# Side-chain swaps in a minibinder against a pentapeptide repeat protein

The target was a pentapeptide repeat-containing protein from Bacillales.

Target sequence: MTEVDLIKYPLNQAYITDCIFNNMHLINIEMYSSTICSSSFVFANLENADFYKADVSYANFTNANLQNTRFAKSDCIETIFNSANLSDAKLVAALFDNADFRNANLQHADVSESTFENVLLKGAKLTGVRGLEEAFIKSINIGTPEQPNILIGGEARKWLEVMSN

Starting binder sequence: SNVIQIKNVSMDVAAEILRDMKEAGYDLKVYINPDSGLDEEFLEELEALLEELGIPLEPLEDEDGNLLIPSEDVDPDQKLFIDYVPEGEEQ

In silico complex, binder last:
């Protein structure tokens, strides 16, 4: 099975909540300004997808391929990115409060002007992350929800800067 | 066994998904949960679309409550189930 289907769904400004798109090939899909909250994309291939200004709060991207995605200005509150590939993602000005990035690949992602509050980061790959100096870093949890290790303000920023190298 | 499971979409969005997947060469079958509370107008439009596209429509469960859809990971609170097989695969 070597074929990668390029399925393009121009689903901009759409209402798509509580749906399940697990395992789908959604490369290059456009969903800007859409309401996608609580929908699931577990194991989906969303490479180059466009979620600009989308509401993806509470969505589940566990194990998804999100390489080169645009989440700029998106609402990613409580969004699950566990083990997702977000390499080279454009996360500019996104809201990640309470998001779960455990074991996610964030290498070379741009987080300029994004907001981090109570974000789970244990096991995340952060090498080459850009825009930390412009991010609003309130707190991160480098432990688990069951055994938290909360870093706040300057301590959180320093940890992220170290891990980005 | 890949299944798109839909709870809250407009008919226009559902139609876009079905047409695009059919054009991409997926082999499709659609299941509905009759107890899900699907809007009558939505269902009528869906049935017309599926007939146009030649996509089979079945209930999610048989009379004994057995799932007719092949997939194991079906959330019974969903309303519409699009079972798809990539082109050239069978099951």
């Amino acid at each position: 099975m070597t074929e990668v289907d390029l399925i393009k769904y121009p689903l901009n400004q759409a209402y798509i909540t509580d749906c399940i798109f697990n395992n789908m090939h959604l490369i290059n899909i456009e969903m800007y300004s859409s309401t996608i909250c609580s929908s699931s994309f577990v194991f989906a291939n969303l490479e180059n997808a466009d979620f600009y200004k989308a509401d993806v709060s509470y969505a589940n991207f566990t194990n998804a391929n999100l390489q080169n995605t645009r989440f700029a200005k998106s609402d990613c509150i409580e969004t699950i990115f566990n083990s997702a590939n977000l390499s080279d993602a454009k996360l500019v000005a996104a809201l990640f409060d309470n998001a779960d990035f455990r074991n996610a690949n964030l290498q070379h992602a741009d987080v300029s002007e994004s907001t981090f509050e109570n974000v789970l980061l244990k096991g995340a790959k952060l090498t080459g992350v850009r825009g930390l100096e412009e991010a609003f870093i309130k707190s991160i949890n480098i432990g688990t929800p069951e055994q938290p290790n909360i870093l706040i303000g300057g301590e959180a920023r320093k940890w992220l800067e170290v891990m980005s190298n | 066994s890949n299944v798109i499971q839909i709870k809250n979409v407009s008919m226009d969005v559902a139609a876009e998904i079905l047409r695009d997947m059919k054009e991409a060469g997926y082999d499709l079958k659609v299941y509905i949960n009759p107890d899900s509370g699907l809007d009558e107008e939505f269902l009528e439009e869906l049935e017309a679309l599926l007939e146009e596209l030649g996509i089979p429509l079945e209930p999610l469960e048989d009379e004994d409550g057995n799932l007719l859809i092949p997939s194991e990971d079906v959330d019974p609170d969903q309303k519409l189930f699009i079972d798809y097989v990539p082109e050239g695969e069978e099951q």

All structures and outcomes here were predicted by computer, and none was measured in an experiment.

## Step 1: N8S

The swap N8S, in a binder loop, was expected to hurt. Asparagine had rested against target T17 and hydrogen-bonded to T17 and D18, alongside a backbone-to-backbone bond with T17. Serine may have been too short to serve both partners, although the variant could not be placed reliably on the target. The starting design remained the current lead.

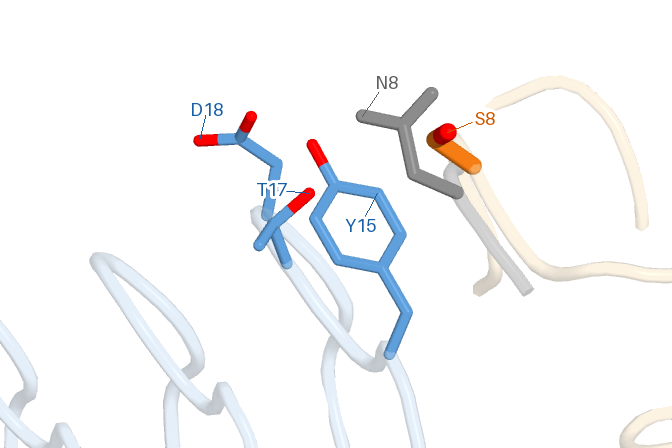
N8S beside target Y15, T17 and D18, with the old side chain in gray, the new one in orange and target residues in blue. Each close-up shows one of several predicted models, with close polar atoms joined by dashes; some don't hold up in repeat predictions, and the text doesn't count them.

## Step 2: V13N

In the binder's first helix, V13N was expected to hurt badly. Valine had made a nonpolar contact with target I16, and with asparagine the binding mode became uncertain. A polar amide was probably a poor partner for that hydrocarbon side chain.

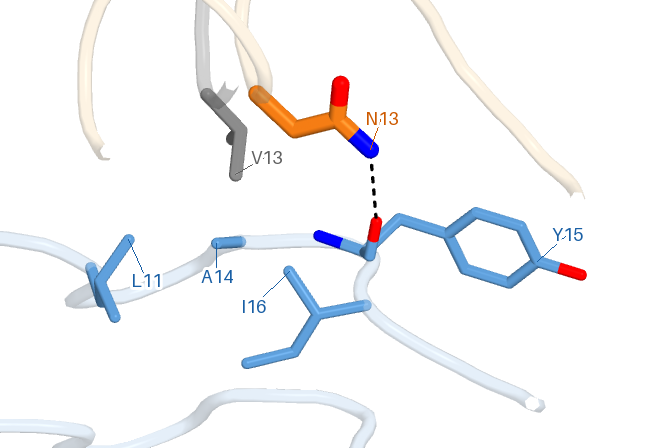
V13N with target L11, A14, Y15 and I16.

## Step 3: Q78V

The loop swap Q78V was expected to do considerable harm. Glutamine had hydrogen-bonded to the backbone of target D18 while lying against I20. Valine is shorter and has no polar group, but without a dependable model of this complex, the cause stayed open.

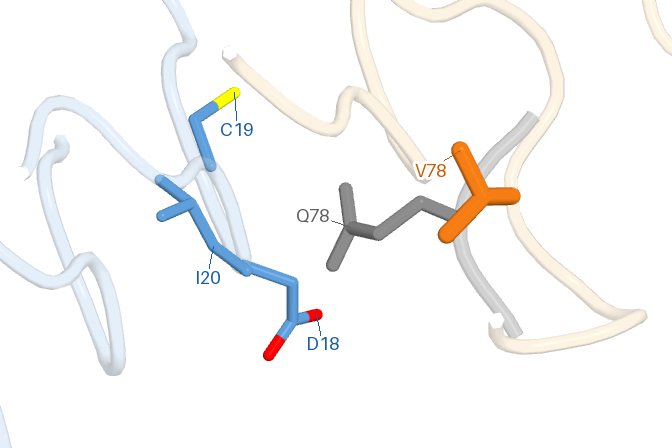
Q78V near target D18, C19 and I20.

## Step 4: N2F

N2F, near the binder's amino terminus, was expected to hurt severely. The asparagine had only grazed target N23, yet the variant had no convincing placement. So light a contact did not explain so large a setback.

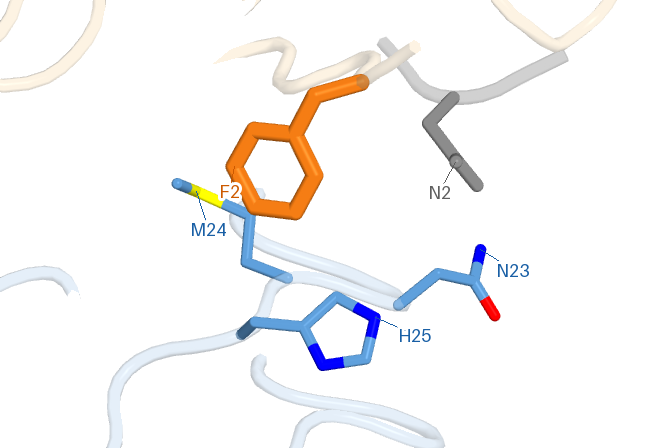
N2F, with the variant laid onto the earlier design's pose, near target N23, M24 and H25.

## Step 5: D20S

D20S, in the first helix, was expected to help. Aspartate had simply leaned on target Y9. Serine kept that contact, added target I7 and hydrogen-bonded to the backbone of K8 and Y9. Nearby, binder I17 gained contact with target L11, and binder A24 with target K8.

A hydroxyl can both donate and accept hydrogen bonds, whereas a charged carboxylate only accepts them and is costly to remove from water. That plausibly made serine a better fit against the target's backbone. This variant became the current lead.

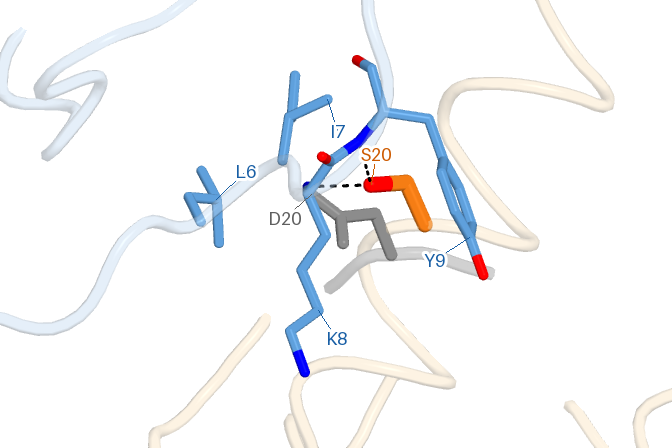
D20S alongside target L6, I7, K8 and Y9.

## Step 6: I6L

On the binder's first strand, I6L was expected to help. Isoleucine had touched target C19, while leucine reached both C19 and F21. The two side chains have the same size, so the gain likely came from shape, as leucine branches farther from the backbone. Although binder A24 lost its contact with target K8, I6L joined D20S in the current lead.

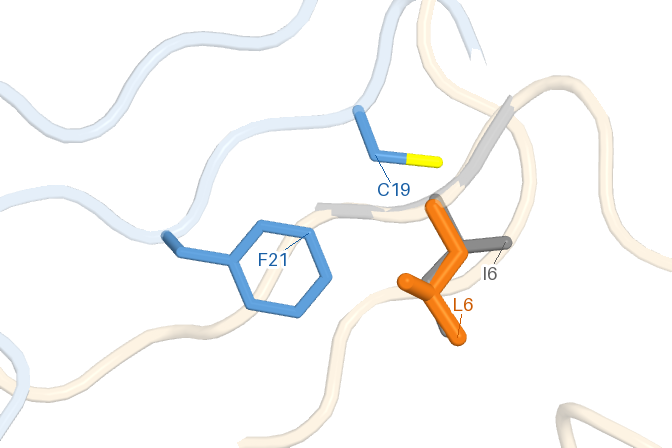
I6L with target C19 and F21.

## Step 7: S1H

S1H, at the very start of the binder, was expected to make little difference. Serine had only brushed target N23, and histidine found no lasting partner. Binder I17 lost target L11 and binder S20 lost its bond to the target Y9 backbone, at no evident cost. The current lead kept serine.

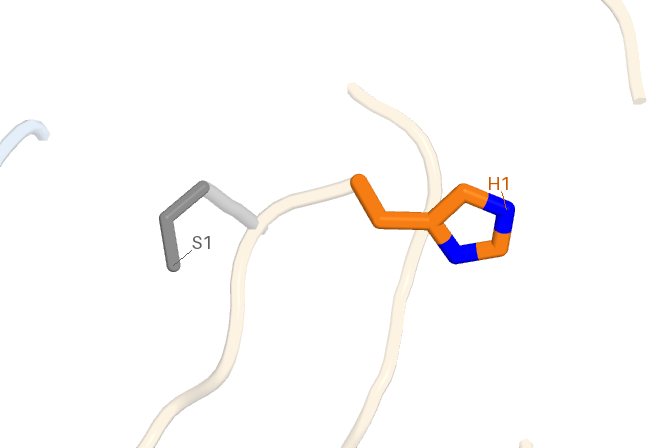
S1H, with the old binder laid onto the new pose and no target residue close enough to draw.

## Step 8: Q5T

The first-strand swap Q5T was expected to hurt greatly. Threonine preserved the backbone-to-backbone hydrogen bond with target I20 but gave up glutamine's packing against that residue. Elsewhere, binder I17 traded target L11 for F21, and binder S20 lost its bond to the target Y9 backbone. Threonine generally suits strands, but backbone pairing alone was apparently not enough here.

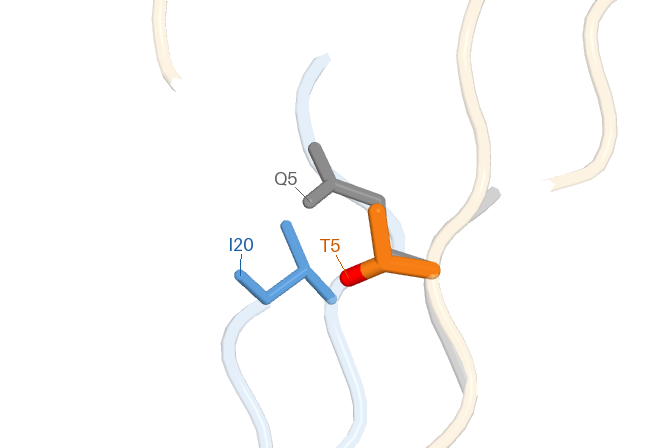
Q5T next to target I20.

## Step 9: Q78E

Q78E was expected to do serious harm. Glutamate still lay against target I20, but the loop's hydrogen bond to the target D18 backbone disappeared. Binder S20 also lost its bond to the target Y9 backbone and binder Y84 lost target L6, while binder I17 gained target F21. Glutamate resembles glutamine in shape, so its missing donor, or its charge near the acidic D18, may have contributed.

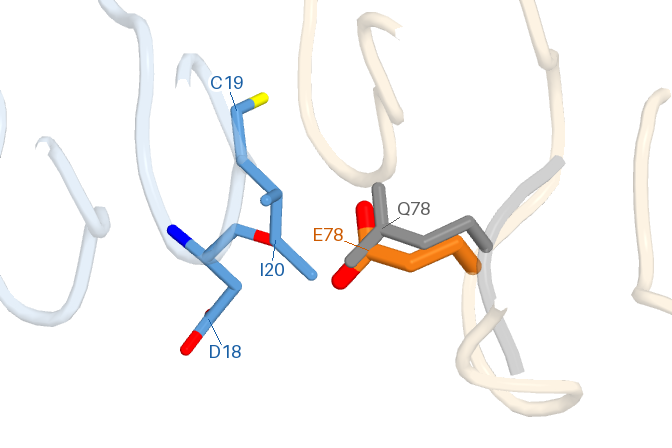
Q78E beside target D18, C19 and I20.

## Step 10: Q78H

At the same position, Q78H was expected to hurt badly. Histidine retained both the hydrogen bond to the target D18 backbone and the packing against I20, so the contacts did not explain the result. Taken with valine and glutamate, it suggested that a donor alone was insufficient and that glutamine's particular reach and geometry mattered. The current lead kept Q78.

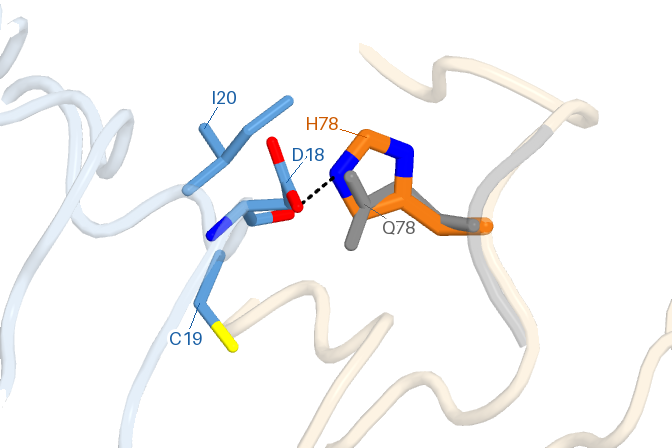
Q78H with target D18, C19 and I20.

## Step 11: S20Q

The helix swap S20Q was expected neither to help nor to hurt. In this comparison serine touched target I7 and K8, glutamine touched I7 and Y9, and both hydrogen-bonded to the backbone of K8 and Y9. Binder E16 and E23 lost contact with target Y9, and binder I17 with target L11.

Since the larger glutamine did about as well, serine's advantage over aspartate probably lay in being a neutral hydrogen-bond donor more than in being small. Serine stayed in the current lead.

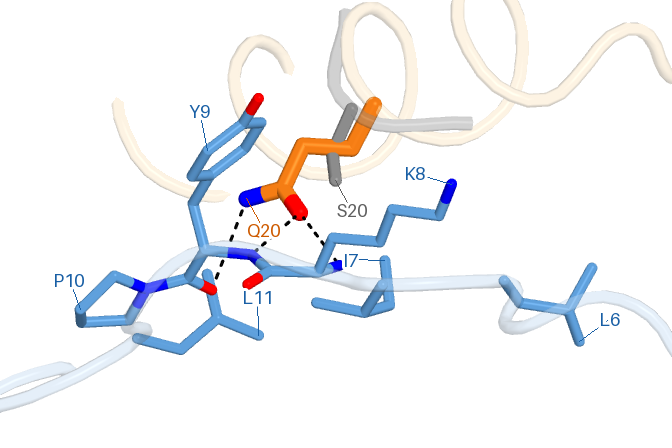
S20Q along the target stretch from L6 to L11.

## Step 12: E87T

No real change was expected from E87T, in a loop near the binder's carboxyl terminus. Glutamate had skimmed target T2 and V4, and threonine made no consistent contact. Those glancing interactions seemed dispensable, and the swap was not carried forward.

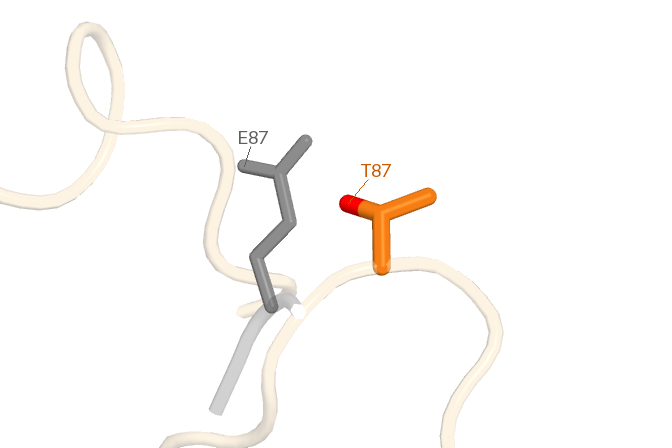
E87T, with the old binder superimposed on the new pose and no target residue near enough to show.

## Step 13: Q5F

Q5F, on the first strand, was expected to hurt severely. Glutamine had paired with the backbone of target I20 and packed against that residue, whereas the phenylalanine variant settled into no trustworthy arrangement. With both a short branched residue and a bulky ring faring poorly, this position appeared to favor a long, flexible side chain.

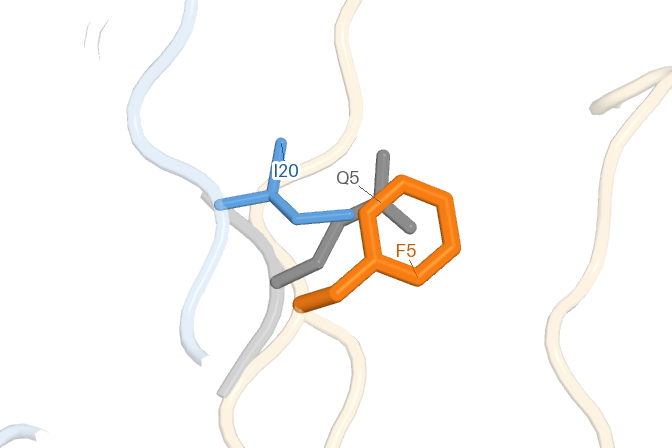
Q5F beside target I20.

## Step 14: E16F

In the first helix, E16F was expected to hurt. Glutamate had lain against target Y9 and L11, while phenylalanine shifted to P10 and L11. Binder V13 gained target L11, but binder I17 lost target I7 and L11, and binder S20 lost target I7. The ring may have made its own contacts at its neighbors' expense. The current lead was unchanged.

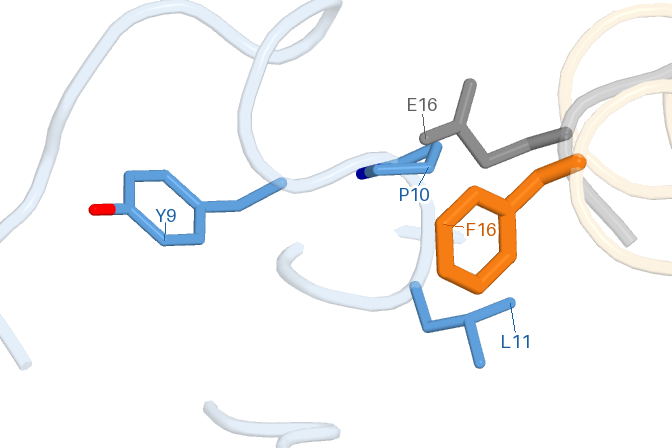
E16F near target Y9, P10 and L11.

## Step 15: E90N

E90N, in the binder's tail, was expected to be roughly neutral. Neither side chain engaged the target steadily, which fit that outcome, although binder I17 lost contact with target I7. The swap was left out.

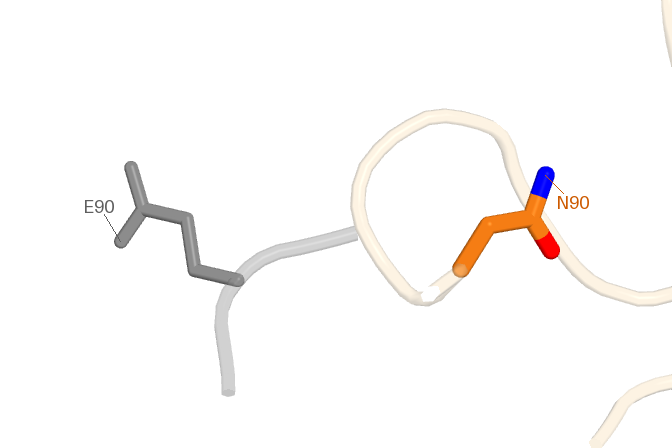
E90N, with the old binder overlaid on the new pose and no target residue within drawing range.

## Step 16: Y26M

Y26M, on the binder's second strand, was expected to help. Tyrosine had hydrogen-bonded to the backbone of target V4 and rested against target L6. Methionine kept only the L6 contact, and binder E16 lost target L11. A flexible nonpolar chain might have fitted the leucine more comfortably, but the contacts alone did not account for the gain. The swap entered the current lead.

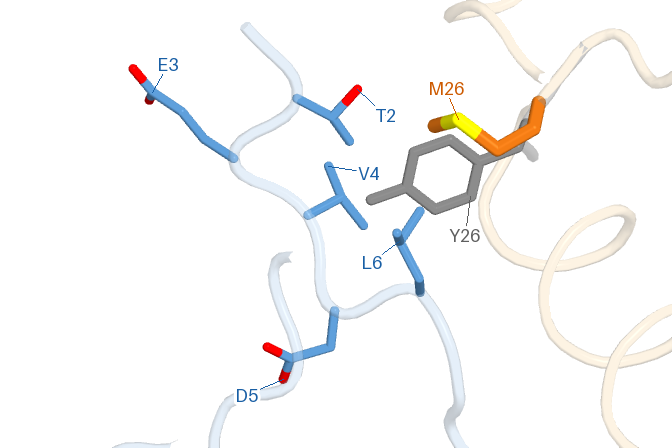
Y26M with target T2, E3, V4, D5 and L6.

## The final design and what the target favored

The best design carried I6L, D20S and Y26M, which together were expected to help greatly relative to the start. Its interface was modelled with confidence.

Final binder sequence: SNVIQLKNVSMDVAAEILRSMKEAGMDLKVYINPDSGLDEEFLEELEALLEELGIPLEPLEDEDGNLLIPSEDVDPDQKLFIDYVPEGEEQ

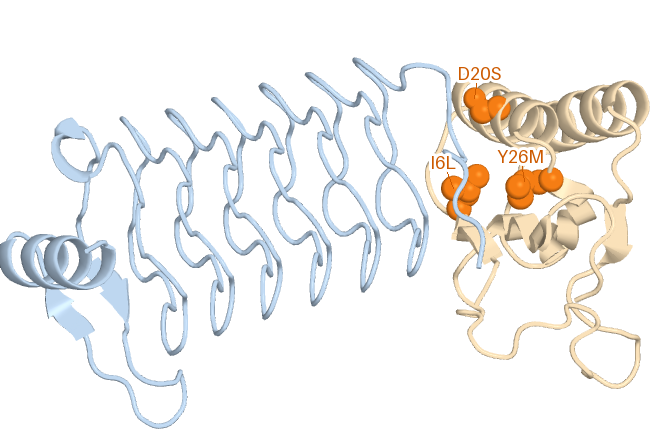
The whole final complex, with the target in pale blue, the binder in pale orange and the side chains changed by I6L, D20S and Y26M as orange spheres.

The predictions favored a binder that combined hydrogen bonds to the backbone of the target's loops with cover for their nonpolar side chains. On the polar side, they preferred glutamine at binder position 5, paired with target I20, asparagine at 8 for target T17 and D18, and glutamine at 78 for the target D18 backbone. Binder position 20 did best with a neutral donor, serine or glutamine, facing the backbone of target K8 and Y9.

On the nonpolar side, binder I4 covered target F21 and M24, and leucine at binder position 6 spanned target C19 and F21. Binder V9 and V13 met target I16, while binder I17 lay against target I7, L11 and F21. Target L6 was contacted by binder Y84 and by position 26, where methionine was preferred to tyrosine.

The predictions argued against acidic residues at binder positions 20 and 78, a polar amide at 13, serine at 8, threonine at 5, and phenylalanine at 2, 5 or 16. At 78, valine and even histidine were poor substitutes. The swaps tried at binder positions 1, 87 and 90, which scarcely met the target if at all, offered no expected benefit.